# Pairing a minibinder with a strand of an invasion associated locus B protein

An arginine stands near one end of the binding site, offering both a positive charge and a long stem to pack against. It belongs to an accessible β-strand of the target, an invasion associated locus B family protein from Hyphomicrobiales.

Target sequence: MKPSEVVLPPGVAPGQYVRSIRPFPNWTLICDENRAKKQRICNISQEILGPAGTLVFSWSLAAMADGRPIMILRTPAGSAAGKILVDLHDGQPSVEVQVYGCDARLCIAYQPVDPRLRAAIETERVVGISYDLKENGAVRTVAFRAPLAGVKQALSAI

Starting minibinder, 66 residues: MKKRPLFEIILWEPPDEELMREAEERVRRKREEIKRERGYSSRISIEYKRERLPDGRIIKLLLVVE

The predicted pose of the binder on its target:
């Protein structure tokens, strides 16, 4: 994320908010601190670029309100009708993640960090990700690899 | 391709004086940590930048760079 794209959360005073950004292999640790509320929220994010340098996917490891970890997946807006397939290469079928909702820019889906995903992170797998993209009535499959190496190092630095 | 910073702090203007002091200490500490990891001779520096956001607000960036 470019600094010029940073948006101050609603209701947060500028003098009470700080963001820190630290790169790890394949992933980036981003921590936001609201000093007035003594809150620190960290996300570990990866962006996947297509051949033309356009963003085709991103995902972030974040915490739910109850503190449990969740993966937030983001695809282009044209993927609204489908689901995201995550092949963990662990001998089991791909995880099917349903698109939750979309706006004009992107679609969002959520995947709790279950034991399969936790194991894939721990063993630093390169996973396969795919989704269907619908543009002008045509559908094409977008598929790519996403390395999980770096997530556990970023987690240790929170 | 531009190199990415090794560590980056973003502050929204106007930051509290205490927040600014703490951010400066954090980048100094991070610079020293990286020098220990990469070897004393590594050239790791701190840079300061200011940027205007599309909504007109200003941010300060404190960067640890190679």
């Amino acid at each position: 994320m470019k600094p010029s794209e940073v948006v101050l959360p609603p209701g947060v005073a500028p003098g009470q908010y700080v963001r820190s950004i630290r790169p790890f292999p394949n992933w980036t640790l981003i921590c936001d601190e609201n000093r007035a509320k003594k809150q620190r929220i960290c996300n570990i994010s990866q962006e996947i670029l297509g051949p033309a340098g356009t963003l085709v996917f991103s995902w972030s490891l974040a915490a739910m309100a109850d503190g449990r970890p969740i993966m937030i997946l983001r695809t282009p807006a044209g993927s609204a009708a489908g689901k995201i397939l995550v092949d963990l290469h662990d001998g089991q079928p791909s995880v099917e993640v349903q698109v939750y909702g979309c706006d004009a820019r992107l679609c969002i889906a959520y995947q709790p960090v279950d034991p399969r995903l936790r194991a894939a992170i721990e063993t630093e797998r390169v996973v396969g990700i795919s989704y269907d993209l619908k543009e002008n009535g045509a559908v094409r499959t977008v598929a790519f690899r996403a390395p999980l190496a770096g997530v556990k190092q970023a987690l240790s630095a929170i | 391709m531009k190199k990415r910073p090794l560590f980056e702090i973003i502050l929204w203007e106007p930051p509290d004086e205490e927040l600014m002091r703490e951010a400066e200490e954090r980048v100094r500490r991070k610079r020293e940590e990286i020098k220990r990891e990469r070897g004393y001779s590594s050239r790791i520096s701190i840079e300061y930048k200011r940027e205007r956001l599309p909504d007109g607000r200003i941010i300060k960036l404190l960067l640890v760079v190679e």

Every structure and binding outcome here was computed rather than measured.

At the start, binder Glu8 and Ile10 formed backbone hydrogen bonds with target Ile21 and Arg19. Binder Trp12 lay against target Val6, Leu8, Pro14, Tyr17 and Arg19. From the binder's first helix, Glu22 and Arg26 made salt bridges with target Arg35 and Glu33, while Lys30 sat near that distinctive target arginine, Arg22.

Each round edited the incumbent, the best design so far. Below, residues belong to the binder unless marked as the target's.

## 1. E24K, K30M and I34F

This variant was predicted to enhance affinity and became the incumbent. Met30 removed a positive charge from beside target Arg22, and Phe34 packed against that arginine, where Ile34 had made no lasting contact. Lys24 stayed off the interface, and Asp16 lost its backbone hydrogen bond to target Gly15. Less repulsion and new aromatic packing plausibly helped, though neither was isolated.

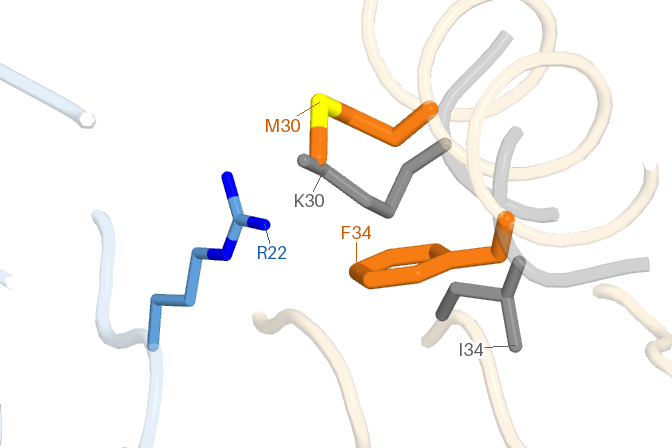
K30M and I34F beside target Arg22, with old side chains gray, new ones orange and target residues blue. In every panel, a dashed line is a polar contact in that particular model; a bond that most other predictions lack is treated as absent in the text.

## 2. D16P and M30E

Relative to the incumbent, these edits greatly weakened the modelled association. Loop residue Pro16 still met target Gly15, but Glu30 only grazed target Arg22 despite its complementary charge. The binder shifted, and Trp12 lost target Arg19. Proline's constrained backbone may have distorted the loop.

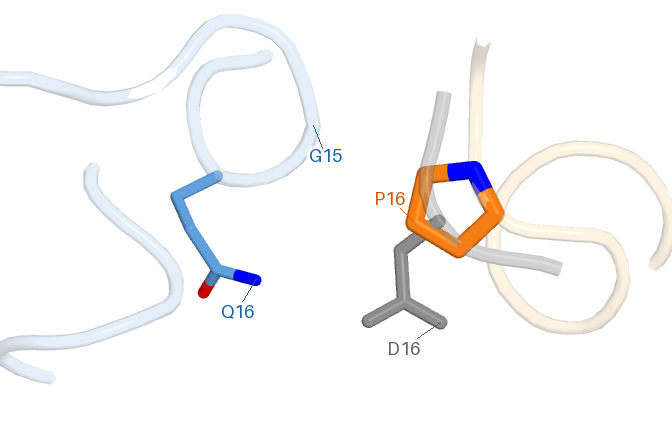
D16P beside target Gly15 and Gln16.

## 3. I10S, P14L, M30Y and P54K

Here the edits sharply lowered predicted binding, and the binder could not be placed reliably. Ile10 had packed against target Arg19 within the paired strand, a role for which small, polar serine seems poorly suited. Replacing two loop prolines and Met30 could also have contributed.

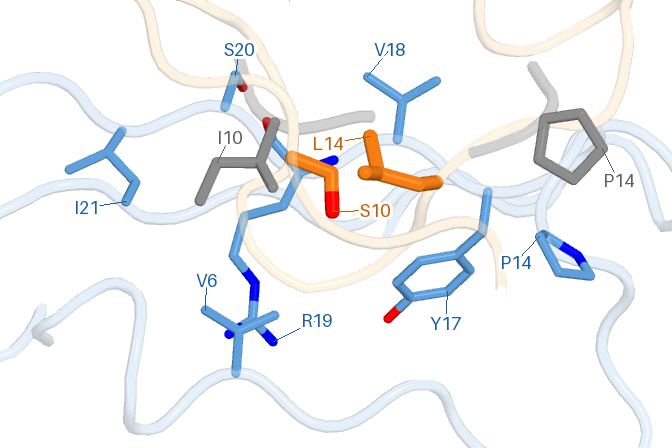
I10S and P14L laid onto the earlier pose, with target Val6, Pro14 and Tyr17 through Ile21.

## 4. P5I and F7Y

Predicted affinity improved over the incumbent, and both first-strand edits were carried forward. Ile5 brushed target Pro23 as proline had, and Tyr7 kept phenylalanine's contacts with target Ser20 and Arg22. The contacts leave the gain unexplained, although isoleucine generally suits a strand better than proline.

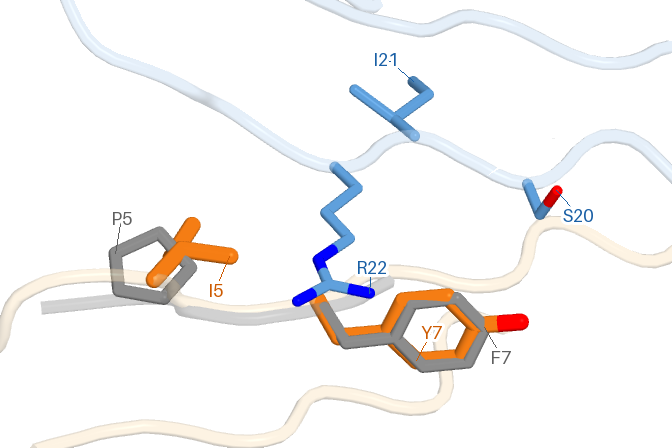
F7Y and P5I with target Ser20, Ile21 and Arg22.

## 5. L11M and A23K

This variant was predicted to roughly preserve affinity and was not adopted. Met11 covered target Val18 as leucine had. Unlike alanine, Lys23 reached target Val18 and formed a salt bridge with target Glu33. However, Arg26 lost its own bridge to that glutamate, and Glu22 now lay near the same negative charge, possibly cancelling any benefit.

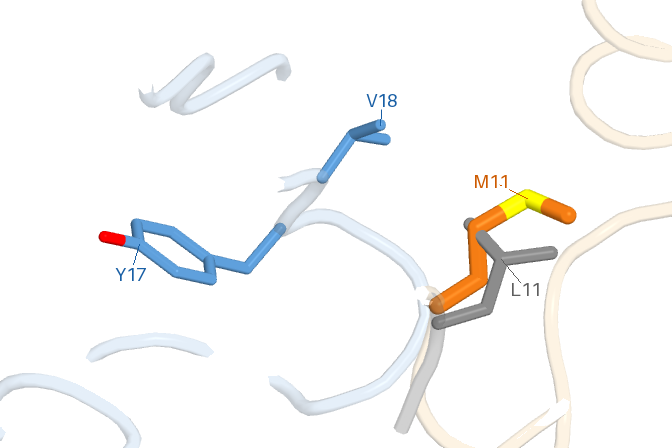
L11M beside target Tyr17 and Val18.

## 6. S41D and D55S

These loop edits scarcely altered the computed association, so the incumbent stayed. Position 41 remained off the interface. Ser55 gained packing against target Val7 while Phe34 lost its contact with target Arg22, perhaps an even exchange.

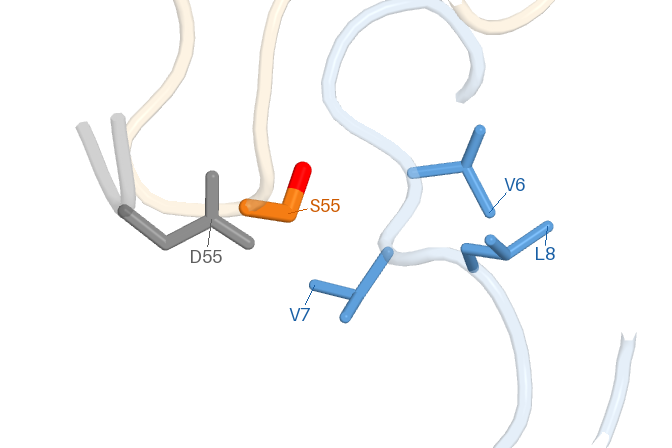
D55S beside target Val6, Val7 and Leu8.

## 7. E8D, E13D, L19F and M30H

Here predicted binding fell steeply, leaving no trustworthy pose. Glu8 had paired with target Ile21, Leu19 had fitted against target Val18 and Arg35, and Met30 had by now settled against target Arg22. Aspartate's low strand propensity or phenylalanine's bulk could have been disruptive, but the edits cannot be separated.

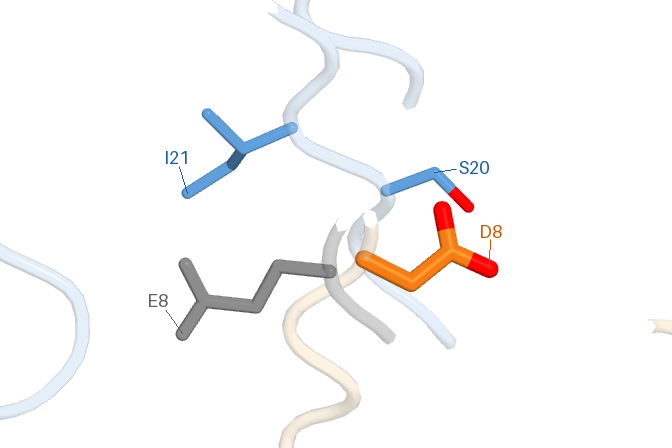
E8D beside target Ser20 and Ile21.

## 8. I5L, I9F and M30H

Expected affinity was greatly diminished versus the incumbent. Leu5 still skimmed target Pro23, and Phe9 turned glancing contacts into packing against target Val18 and Ser20. Leu19 and Asp55 also gained contacts, but His30 lost methionine's hold on target Arg22. That loss, or strain from the larger residue at position 9, may have outweighed the additions.

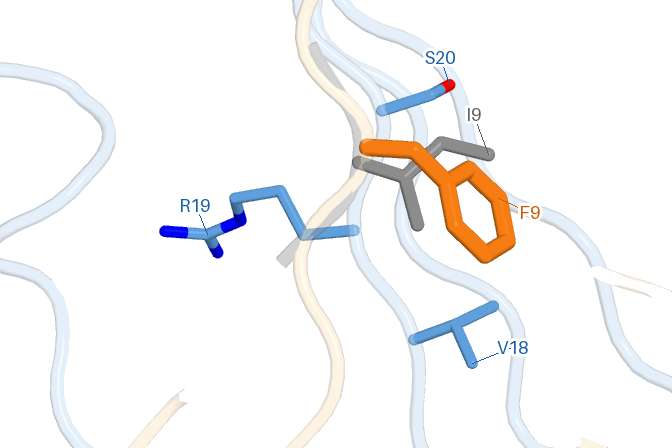
I9F beside target Val18, Arg19 and Ser20.

## 9. L11M, P15V, V27A and R57N

This variant was modelled as roughly affinity-preserving and was set aside. Met11 again covered target Val18, Val15 and Asn57 gave up only marginal contacts, and position 27 still had none. Elsewhere, Ile10 gained target Ile21, and target Arg22 exchanged Met30 packing for a salt bridge with Glu37, changes that may have balanced out.

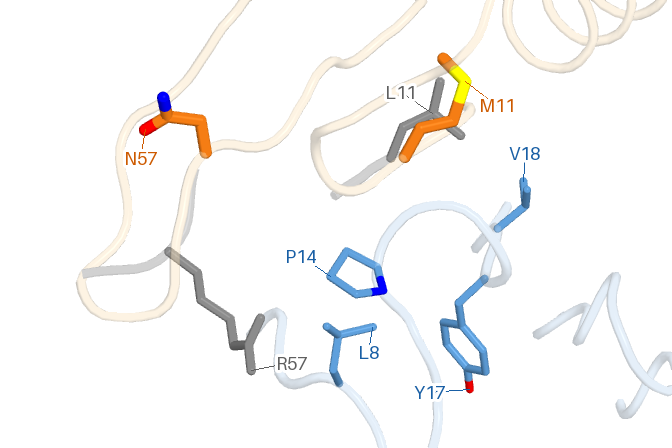
L11M and R57N with target Leu8, Pro14, Tyr17 and Val18.

## 10. E8L, I10Q and E37Y

Relative to the incumbent, these edits weakened the predicted association. Both strand positions kept their backbone hydrogen bonds, but Gln10 traded isoleucine's packing against target Arg19 for contacts with target Pro3 and Ser4. Tyr37 lost a faint contact with target Arg22. Preserving the strand pairing was apparently not enough.

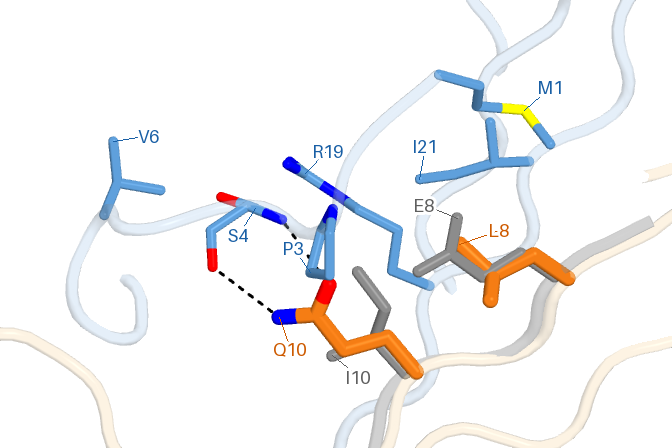
I10Q and E8L with target Pro3, Ser4, Arg19 and Ile21.

## 11. D16L and M30L

Here the edits lowered computed binding severely, and no dependable pose emerged. Asp16 had rested on target Gly15, and Met30 on target Arg22. Leucine may suit the loop less well than a small polar residue, or fit the arginine less well than flexible methionine.

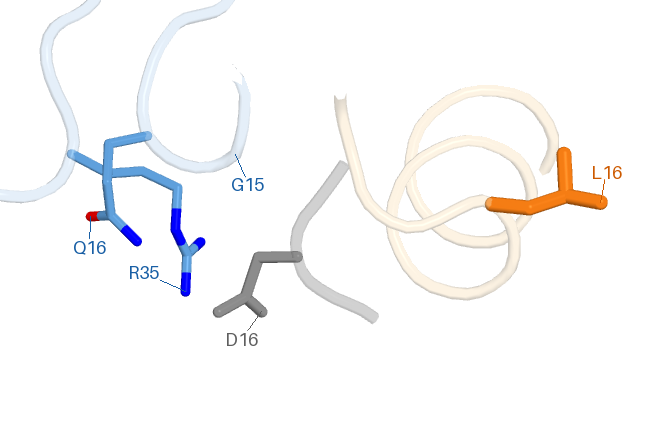
D16L laid onto the earlier pose, with target Gly15, Gln16 and Arg35.

## 12. P15V, R26E, R28E and S41D

Predicted affinity was approximately retained, and the incumbent stood. Reversing the charge at helix position 26 removed the salt bridge to target Glu33, and none of the new side chains engaged the target steadily. The bridge appeared dispensable, though new contacts from Ile10 and Asp55 to the target's N-terminal loop may have compensated.

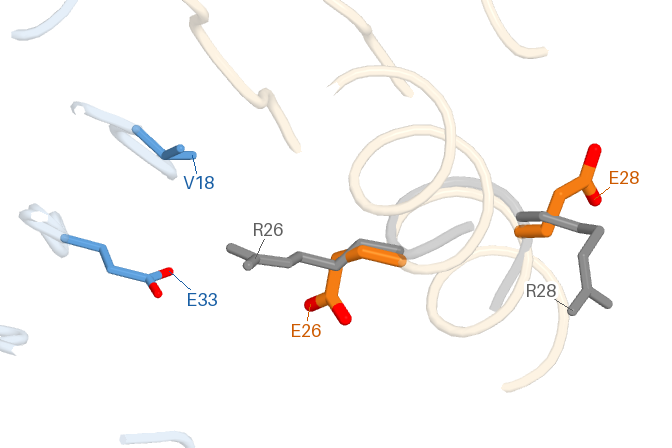
R26E and R28E with target Val18 and Glu33.

## 13. W12I and D16S

This variant was predicted to leave affinity about level and was not kept. Ile12 held target Leu8, Pro14 and Tyr17 but lacked tryptophan's reach to target Val6 and Arg19. Ser16 only brushed target Gly15. Elsewhere, Pro14, Leu19 and Leu53 gained packing while Phe34 lost it. With those adjustments, a smaller hydrophobic residue seemed sufficient at position 12.

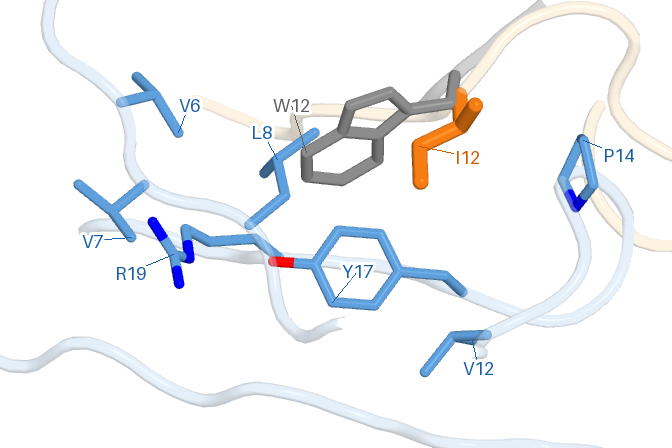
W12I with target Val6, Leu8, Pro14, Tyr17 and Arg19.

## 14. I10R and D16Y

These edits greatly weakened the modelled association, and the binder's placement became uncertain. Arg10 put a positive charge where isoleucine had touched target Arg19, suggesting repulsion. Tyr16 may also have crowded the loop's approach to target Gly15.

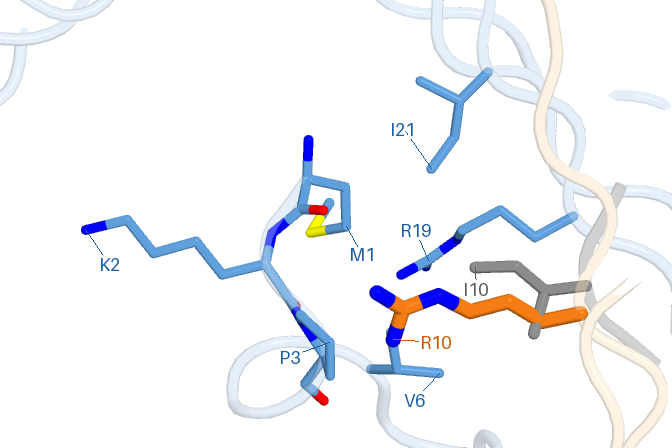
I10R laid onto the earlier pose, with target Lys2, Pro3, Val6, Arg19 and Ile21.

## 15. E37Q and E51F

Here predicted binding dropped sharply. Gln37 lost a slight contact with target Arg22, and position 51, on the second strand, now grazed target Tyr110 instead of target Pro3. The binder shifted, and Met30 came away from target Arg22. Such faint original contacts do not explain so large an effect.

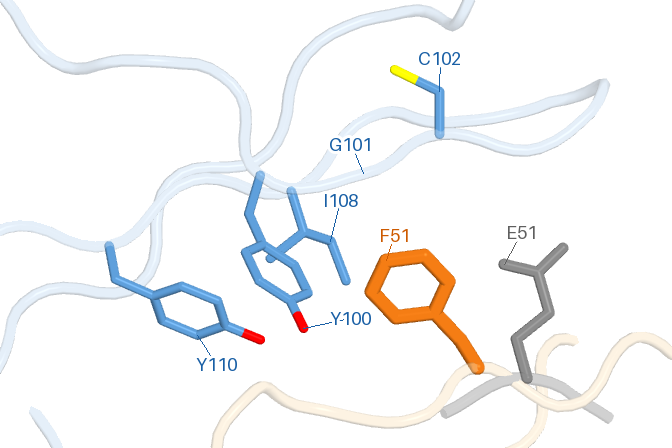
E51F with the old binder laid onto the new pose, near target Tyr100, Ile108 and Tyr110.

## 16. R26E and F34M

Expected affinity was essentially retained, leaving the incumbent in place. Glu26 again forfeited the bridge to target Glu33, and Met34 touched target Arg22 more lightly than phenylalanine had. Neither the bridge nor the ring appeared essential.

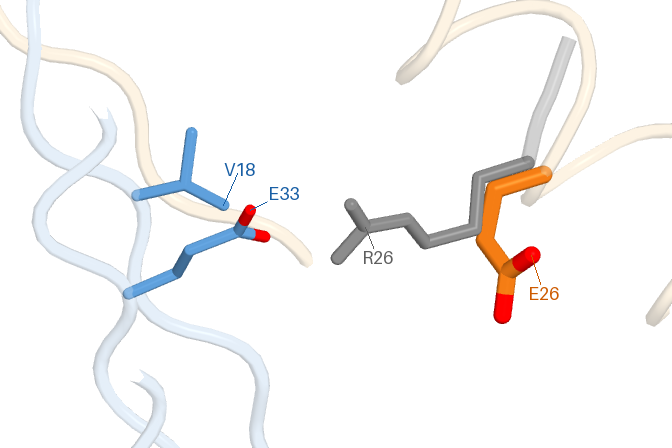
R26E beside target Val18 and Glu33.

## 17. D16I and E22D

This variant was predicted to be strongly affinity-lowering and had no reliable pose. Ile16 put a branched hydrophobic group in the loop that had met target Gly15. Asp22 kept its charge but may have been too short to bridge to target Arg35 as glutamate had.

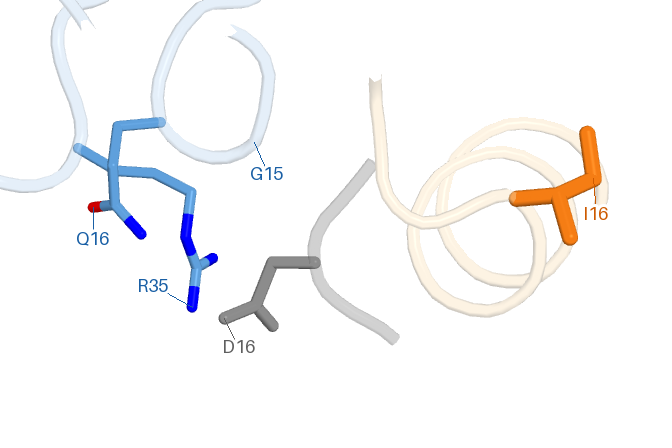
D16I laid onto the earlier pose, with target Gly15, Gln16 and Arg35.

## 18. E13R, M20L, A23K and D55S

Relative to the incumbent, these edits strengthened the predicted association, and all were carried forward. Lys23 packed against target Val18 and took over the bridge to target Glu33 from Arg26. Ser55 added a hydrogen bond to the backbone of target Val6 and packing against target Val7. Ile10 switched its packing from target Arg19 to target Ser4.

Arg13, like glutamate before it, merely brushed target Pro14, and position 20 stayed off the interface. A23K and D55S had each appeared in a neutral round, so the credit belongs to the combination.

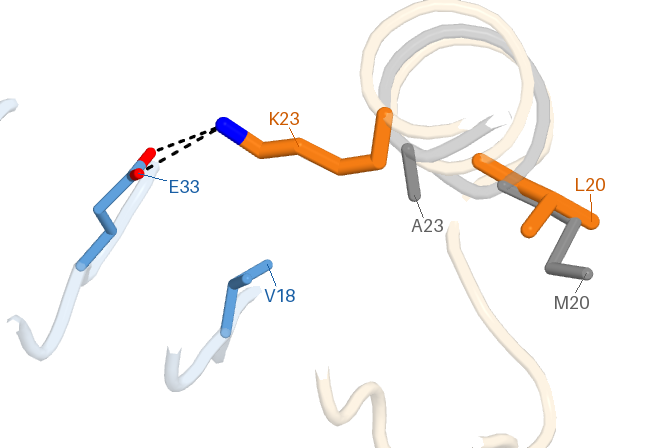
A23K and M20L with target Val18 and Glu33.

## 19. Y7F, I9Q, E22D and F34I

Computed affinity was much diminished, with no credible pose. Positions 7 and 34, both against target Arg22, reverted to residues the starting design had accommodated. Suspicion therefore falls more on polar Gln9 in the pairing strand and on Asp22, the shortened partner of target Arg35, though the reversions may have contributed.

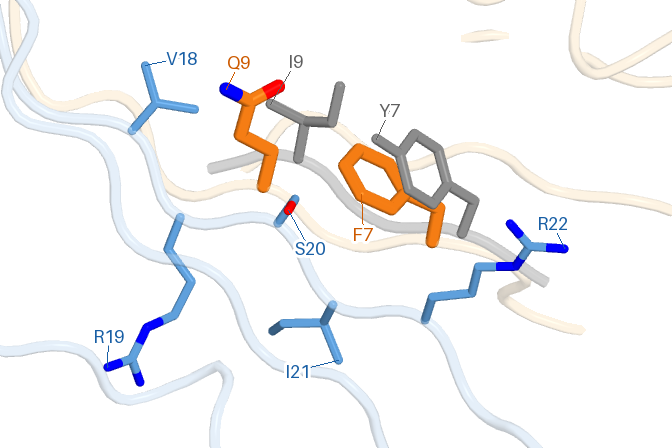
Y7F and I9Q laid onto the earlier pose, with target Val18 through Arg22.

## The final design and what the target wants

The best design came from round 18 and was predicted to bind far better than the start. It carried P5I, F7Y, E13R, M20L, A23K, E24K, K30M, I34F and D55S.

Final sequence: MKKRILYEIILWRPPDEELLREKKERVRRMREEFKRERGYSSRISIEYKRERLPSGRIIKLLLVVE

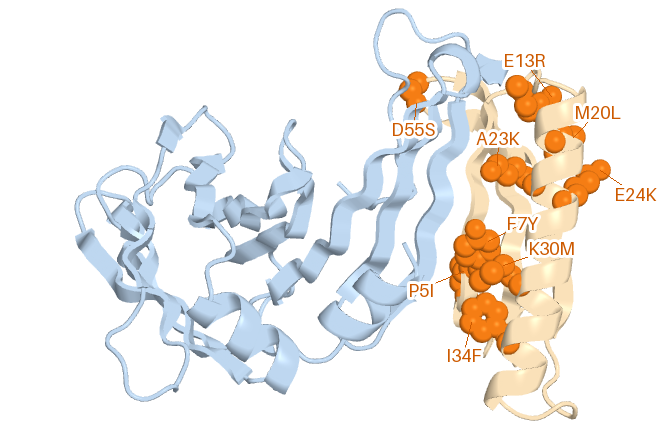
The final complex, with the target pale blue, the binder pale orange and side chains that differ from the start as orange spheres.

The predictions favor a strand paired through positions 8 and 10 with target Ile21 and Arg19, with isoleucine at 10. Around it, they favor an aromatic residue at 7, leucine or methionine at 11 against target Val18, and tryptophan or isoleucine at 12 against target Leu8, Pro14 and Tyr17.

On the helix, they favor Leu19 and Glu22 against target Arg35, Lys23 reaching target Glu33, and uncharged packing around target Arg22 from Met30 and the more tolerant position 34. In the loops, small polar residues fit best: aspartate or serine at 16, and serine at 55.

The predictions discourage proline or bulky hydrophobic residues at 16, polar replacements for Ile10, aspartate at 22, and glutamate, tyrosine, histidine or leucine at 30. Each of these was tried only alongside other edits, so the warnings rest on recurring patterns rather than isolated effects.